# Mutating a nanobody against an Ig-like domain from Kibdelosporangium aridum

A lone arginine supplies the only charged side chain at this site, among aliphatic and polar residues lying mostly on β-strands. The target is an Ig-like domain-containing protein from Kibdelosporangium aridum, possibly a single domain of it, and the binder is a nanobody. All structures and effects on binding are computed predictions, not measurements.

Target sequence: MPLRATFVTTTAVVLAGMAWAAPARAAAATTDFEVCGQRGCVAHKTAGTITWGPRGSIVGTATDRGPGASNFKFTITTPSGRLIQTIPVTEGTKPVSITVADAMSVTVSVCNVPTSFPCVSETYTP

Starting nanobody: QVQLQESGGGLVQPGGSLRLSCAASGTTLRKSDVGWYRQAPGKERELVASINSLDNTLYAESVEGRFTISRDNVKNTLYLQMNSLKPEDTAMYYCRDIDDDSWGQGTQVTVSS

Predicted starting complex, target first:
Amino acid sequence: MPLRATFVTTTAVVLAGMAWAAPARAAAATTDFEVCGQRGCVAHKTAGTITWGPRGSIVGTATDRGPGASNFKFTITTPSGRLIQTIPVTEGTKPVSITVADAMSVTVSVCNVPTSFPCVSETYTP
Amino acid sequence: QVQLQESGGGLVQPGGSLRLSCAASGTTLRKSDVGWYRQAPGKERELVASINSLDNTLYAESVEGRFTISRDNVKNTLYLQMNSLKPEDTAMYYCRDIDDDSWGQGTQVTVSS
Repeated sequence: MPLRATFVTTTAVVLAGMAWAAPARAAAATTDFEVCGQRGCVAHKTAGTITWGPRGSIVGTATDRGPGASNFKFTITTPSGRLIQTIPVTEGTKPVSITVADAMSVTVSVCNVPTSFPCVSETYTP
Repeated sequence: QVQLQESGGGLVQPGGSLRLSCAASGTTLRKSDVGWYRQAPGKERELVASINSLDNTLYAESVEGRFTISRDNVKNTLYLQMNSLKPEDTAMYYCRDIDDDSWGQGTQVTVSS
């Protein structure tokens, strides 16, 4: 007599409680950044906050003091490509203000001017 | 109410230059985040360059160093200077007021020999 395997399919209906409460608007994820160049944090630094998501931003300051100058470079990777902002500072402080949606990463680079290689760089992700 | 009108597109050889203009009405460009976008056939629309109310500029990596965005507050006009043009720069170019999400109708740039 042939052996027959019987499959018993048990359909468990799990009624997940649907909470119809409107979700509170979630705070956007943020990441603080601070990157100092080869001359040290007193000589040149950029610092601030990256806000991620569809209304993302990078807000902060870029400061250079002493001889020479700095380029502060923000390289932003998004689903549609990479974007670059460079903020040159010879002396003093300039604001950093970038609006960018859906950034996947931000690389912050501090470079000497007239020529700086290598730069000091840090990469940030949500 | 916001109206944006692009001009300055055309046919140019590789290595050539063009200057795009975007005349604005119903908004004051100096107070807005504004930019240039482009769309090539079969591709998604992408940001080319933007300038914010603090004059901070942002460029796509593919155009950085070749293109320059600027704004004339007297004429209420946004510009894109495009140098060292390549065939891959061929696209419809759009002006946008980013704060309002307002778009122009576009101007065609074609880079071909």

Numbering is sequential along each chain rather than by an antibody scheme. At the start, the binder's CDR2 lays Leu58 against target Leu83, Ile84, Gln85 and Ile98, and Leu54 against target Pro95. Binder Asn52, Thr57 and Tyr59 hydrogen-bond to target Ser97, Gln85 and Ile84, respectively, and Asp33 of CDR1 to target Thr99. From the framework, Leu47 meets target Leu83, Glu64 meets Ile84, and Glu61 forms a salt bridge with the arginine, Arg82.

Every mutation is in the binder, and each variant is built on the running best.

## Asn56→Pro and Thr57→Asp

With Asn56→Pro and Thr57→Asp, predicted affinity is far lower than at the start. Asn56 had grazed target Gln85 and Pro95 through Ser97, while the Thr57 backbone bonded to Gln85. The variant cannot be placed reliably, perhaps because proline restricts the backbone beside that bond.

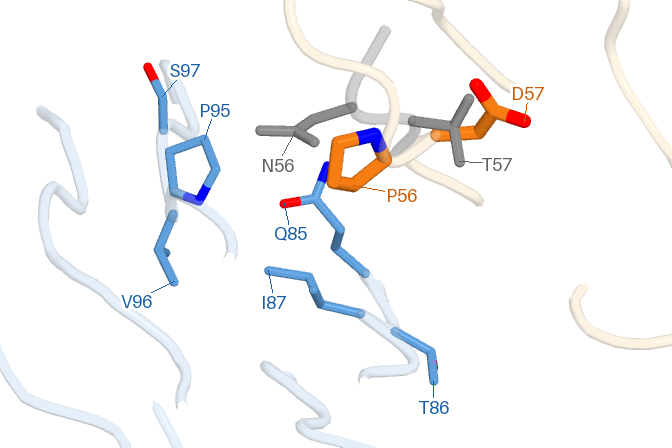
Asn56→Pro and Thr57→Asp near target Gln85 and Pro95, with old side chains gray, new ones orange and target residues blue. Here and below, any dashes link polar atoms that lie close in one sampled model; the text goes by what most predictions agree on, which may be fewer bonds.

## Asp33→Tyr, Thr57→Lys and Leu58→Tyr

Combining Asp33→Tyr, Thr57→Lys and Leu58→Tyr scores far below the start. No dependable complex emerges. All three side chains grow, so crowding is plausible near target Thr99 or on the patch under Leu58.

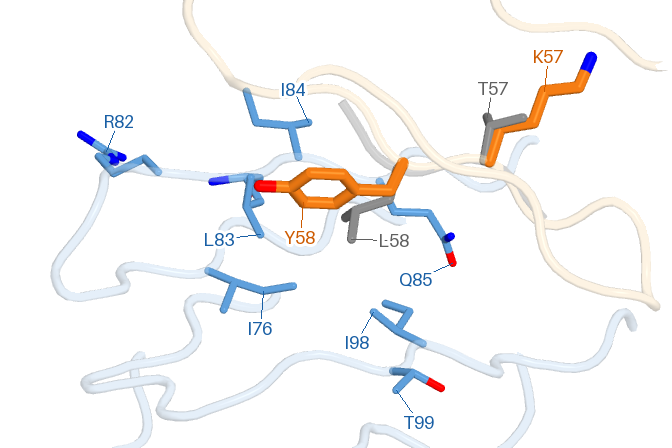
Leu58→Tyr and Thr57→Lys laid onto the earlier pose, near target Leu83, Gln85 and Ile98.

## Thr57→Val, Leu58→Asn and Tyr59→Asn

The variant carrying Thr57→Val, Leu58→Asn and Tyr59→Asn ranks far worse than the start. Its position on the target is uncertain. Asparagine is about leucine's size, but its amide would be a poor partner for target Leu83 and Ile98. The other mutations may also contribute.

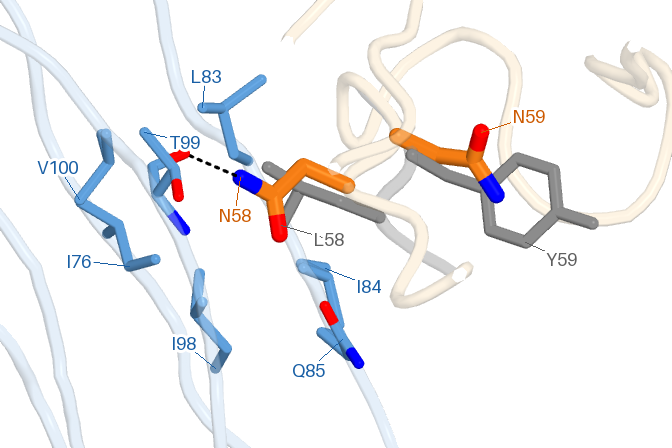
Leu58→Asn and Tyr59→Asn with target Leu83, Ile84 and Ile98.

## Thr57→Glu and Asp100→Leu

With Thr57→Glu and Asp100→Leu, the nanobody is predicted to bind more tightly and becomes the running best. Glu57 keeps the backbone hydrogen bond to target Gln85, and position 100 in CDR3 has no persistent target contact before or after. These contacts do not explain the gain, and neither mutation can be credited alone.

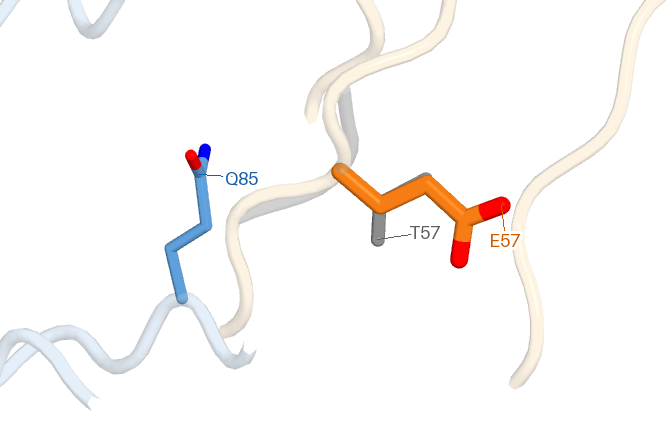
Thr57→Glu beside target Gln85.

## Leu54→Ile, Leu58→Ile and Tyr59→Ile

Leu54→Ile, Leu58→Ile and Tyr59→Ile together score below the running best. Ile54 still rests on target Pro95, and Ile59 keeps the backbone bond to target Ile84 while adding packing there. Ile58, however, retains only target Leu83 and Ile98, losing Ile84 and Gln85. Branching closer to the backbone may fit this patch less well.

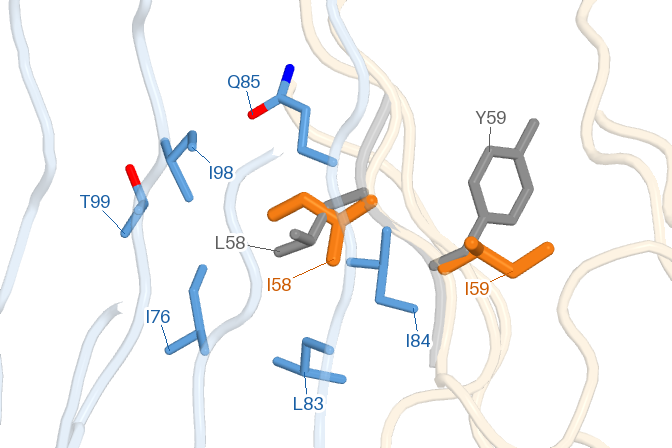
Leu58→Ile and Tyr59→Ile with target Leu83, Ile84, Gln85 and Ile98.

## Asn56→Tyr, Leu58→Arg and Tyr59→Arg

After Asn56→Tyr, Leu58→Arg and Tyr59→Arg, predicted affinity is far lower. In the running best, Asn56 lies against target Gln85 and bonds to the Pro95 backbone, whereas the variant has no trustworthy placement. Losing that amide could matter, as could bringing positive charge onto a hydrophobic patch near target Arg82.

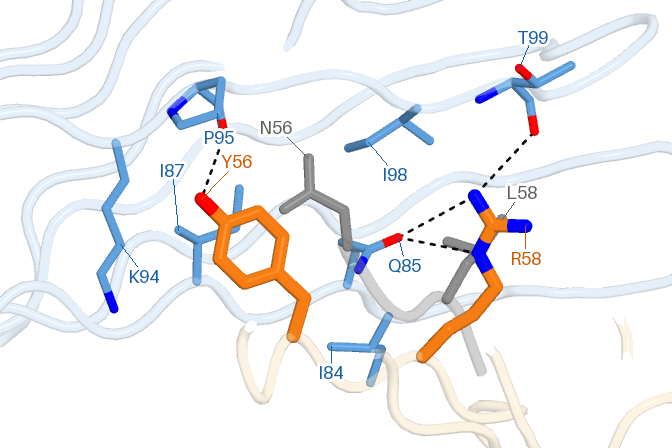
Leu58→Arg and Asn56→Tyr with target Gln85, Pro95 and Ile98.

## Asn52→His, Asn56→His and Leu58→Phe

Asn52→His, Asn56→His and Leu58→Phe give a variant that ranks far worse. Rings replace both the leucine and the two amides that bonded to the target backbone at Ser97 and Pro95. They may be too bulky, but the modelled complex is too uncertain to show which is at fault.

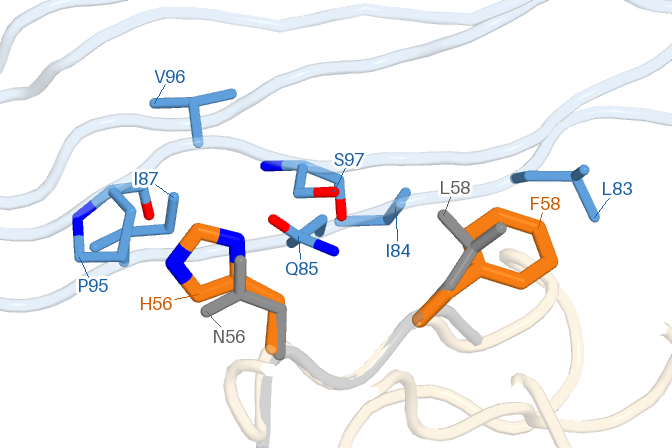
Leu58→Phe and Asn56→His superposed on the earlier pose, near target Leu83, Pro95 and Ser97.

## Asn56→Gln

With Asn56→Gln alone, the nanobody is predicted to bind far more tightly, and the mutation is carried forward. Gln56 keeps the hydrogen bond to the target's Pro95 backbone but gives up asparagine's packing against Gln85. No new contact accounts for the gain. The extra methylene may let the amide reach its partner with better geometry.

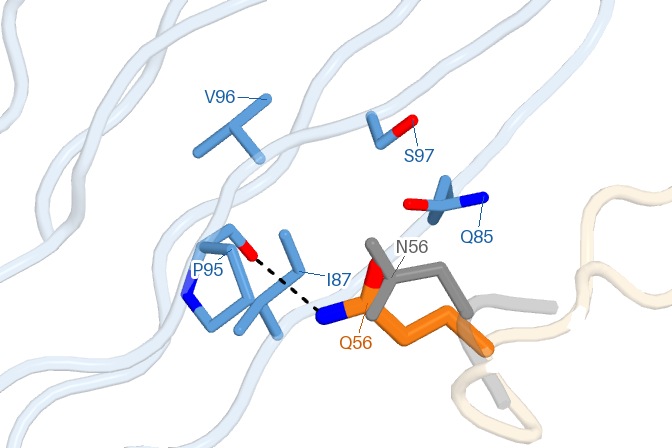
Asn56→Gln with target Gln85, Ile87 and Pro95.

## Leu58→Val

Leu58→Val scores far below the new running best. Valine still touches target Leu83 and Gln85 but loses Ile84 and Ile98, and the backbone bond from binder Glu57 to Gln85 also disappears. This single mutation suggests that hydrophobicity is not enough at 58, and that the side chain needs leucine's reach.

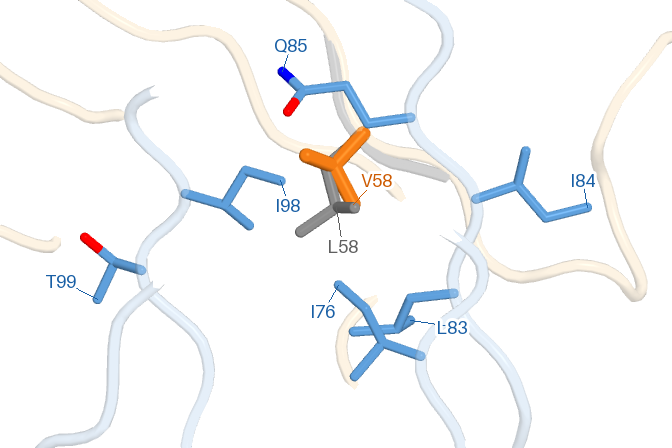
Leu58→Val with target Leu83, Ile84, Gln85 and Ile98.

## Arg30→Ser, Lys31→Glu and Asp33→Val

For Arg30→Ser, Lys31→Glu and Asp33→Val, predicted affinity is higher, and all three join the running best. Positions 30 and 31 make no lasting target contact in either form. Val33 only skims target Thr99, where aspartate had made a hydrogen bond, and binder Glu57 loses its backbone bond to Gln85. The contacts leave the gain unexplained, though removing a carboxylate from the interface rim might reduce the cost of shedding water.

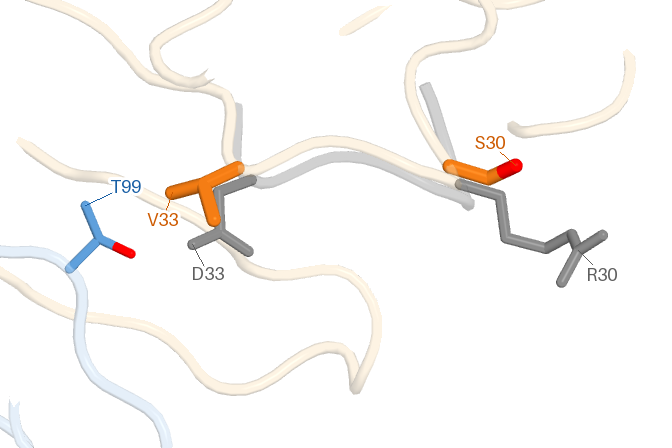
Asp33→Val and Arg30→Ser, with target Thr99.

## Tyr59→Glu

Tyr59→Glu ranks about level with the running best, which keeps its tyrosine. The hydrogen bond to target Ile84 joins two backbones and survives the swap, so the aromatic ring appears to contribute little.

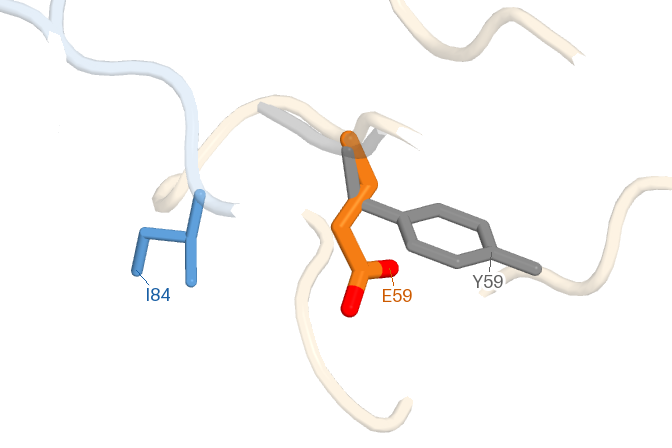
Tyr59→Glu beside target Ile84.

## Asn52→Leu and Tyr59→Asn

The variant with Asn52→Leu and Tyr59→Asn is predicted to bind far more weakly. It finds no convincing position on the target. Leucine's side chain cannot reproduce Asn52's hydrogen bond to the target's Ser97 backbone. Since position 59 accepts glutamate, the change at 52 is the likelier cause, although it is not isolated.

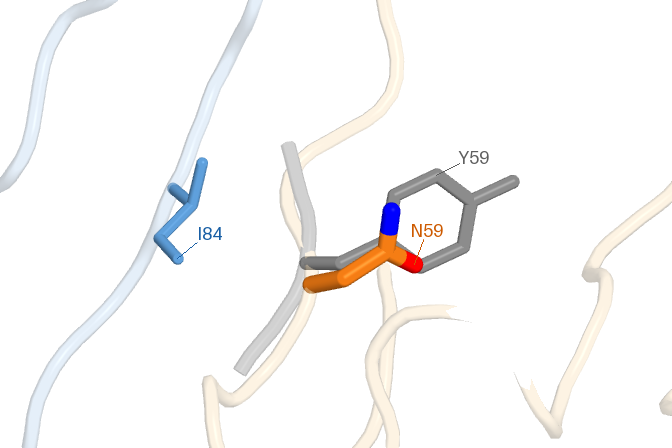
Tyr59→Asn beside target Ile84.

## Gln56→Lys, Leu58→Val and Ile98→Tyr

Together, Gln56→Lys, Leu58→Val and Ile98→Tyr rank far worse. The complex is poorly defined, and valine at 58 is already costly alone. Lysine also replaces the amide that bonded to target Pro95, while the binder's own Ile98, in CDR3, had merely brushed target Thr99. Their shares of the loss are unknown.

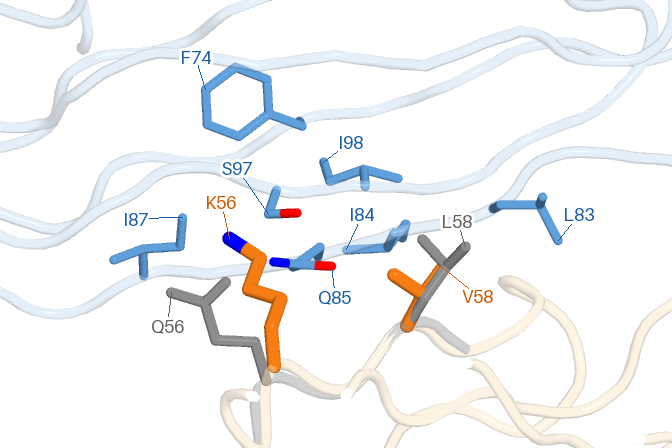
Leu58→Val and Gln56→Lys laid onto the earlier pose, near target Leu83, Gln85 and Ile98.

## Leu58→His

Leu58→His leaves predicted affinity far lower. Leucine's packing across target Leu83, Ile84, Gln85 and Ile98 gives way to an unreliable placement. A flat, polar imidazole probably suits this largely aliphatic surface in neither shape nor chemistry.

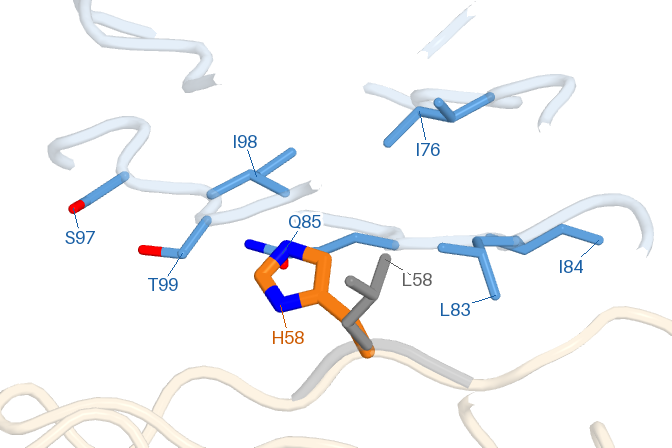
Leu58→His overlaid on the earlier pose, with target Leu83, Ile84, Gln85 and Ile98.

## Leu58→Phe

Leu58→Phe scores far below the running best. Although phenylalanine is hydrophobic, no credible arrangement replaces leucine's contacts. Taken with valine, this suggests a snug site where a shorter side chain falls short and a rigid ring does not fit.

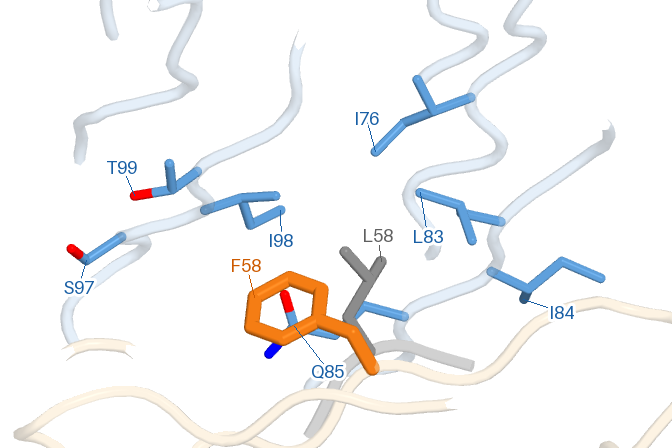
Leu58→Phe with target Ile76, Leu83, Gln85 and Ile98.

## Leu54→Gly, Leu58→Ala and Tyr59→Pro

With Leu54→Gly, Leu58→Ala and Tyr59→Pro, the nanobody is predicted to bind far more weakly. Its placement is unresolved, and each mutation offers a possible reason. Glycine removes the side chain covering target Pro95, alanine cuts back the packing at 58, and proline lacks the backbone NH that may be needed to pair with target Ile84.

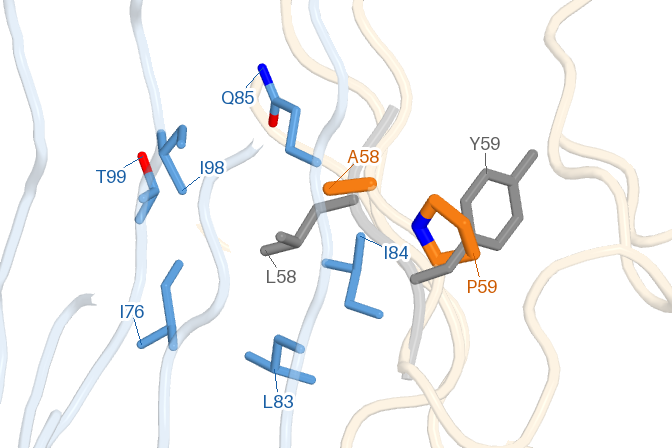
Leu58→Ala and Tyr59→Pro laid onto the earlier pose, near target Leu83, Ile84 and Ile98.

## Val33→Asp and Glu57→Leu

The pair Val33→Asp and Glu57→Leu ranks worse than the running best. Two glancing contacts become hydrogen bonds again, from Asp33 to target Thr99 and from the Leu57 backbone to target Gln85. The loss fits the idea that aspartate at 33 costs more than its bond repays, but leucine at 57 could also be responsible.

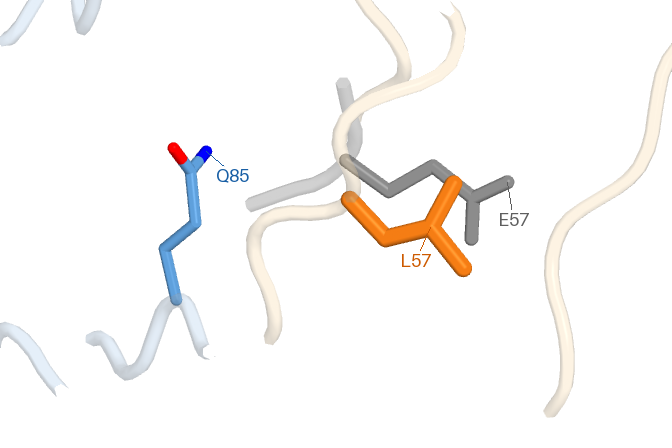
Glu57→Leu beside target Gln85.

## Glu57→Ser

Glu57→Ser leaves predicted affinity about unchanged, so glutamate stays. Both residues only graze target Ile84 and Gln85, which suggests that neither length nor negative charge is needed at 57 in this background.

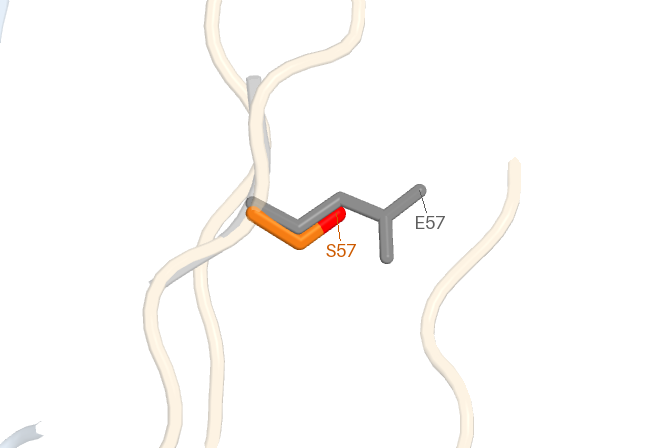
Close-up of Glu57→Ser, with no target residue near enough to be drawn.

## The final design and what the predictions favor

The overall best carries Arg30→Ser, Lys31→Glu, Asp33→Val, Asn56→Gln, Thr57→Glu and Asp100→Leu. It ranks far better than the start, and its interface is predicted with confidence.

Final nanobody: QVQLQESGGGLVQPGGSLRLSCAASGTTLSESVVGWYRQAPGKERELVASINSLDQELYAESVEGRFTISRDNVKNTLYLQMNSLKPEDTAMYYCRDIDLDSWGQGTQVTVSS

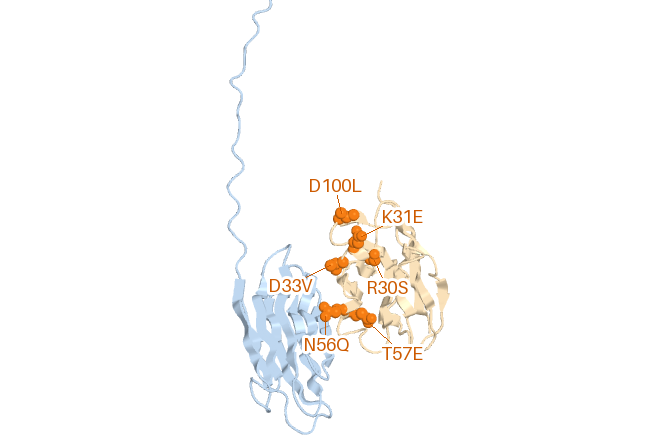
The whole final complex, with the target pale blue, the binder pale orange and side chains that differ from the start as orange spheres.

The predictions favor a binder whose CDR2 combines close aliphatic packing with hydrogen bonds to the target backbone. Leucine at binder position 58 is the clearest preference, spanning target Leu83, Ile84, Gln85 and Ile98. Glutamine at 56, bonded to target Pro95, is strongly preferred to asparagine. Asn52's amide at target Ser97 and Leu54's packing against Pro95 also look worth keeping, although both change only alongside other residues.

Binder position 59 pairs with target Ile84 through its backbone and takes tyrosine or glutamate, while 57 takes glutamate or serine. The CDR1 combination of Ser30, Glu31 and Val33 is favored as a group. Framework Leu47 and Glu64 retain their packing, and Glu61 its salt bridge and backbone bond to target Arg82, but no variant tests them.

The predictions argue most directly against shorter or aromatic side chains at 58. Combinations that put polar residues there, remove the amide at 52 or 56, or introduce proline at 56 or 59 also fare poorly. Hydrogen bonds alone are an unreliable guide, since the variant that restores those to target Thr99 and Gln85 has lower predicted affinity.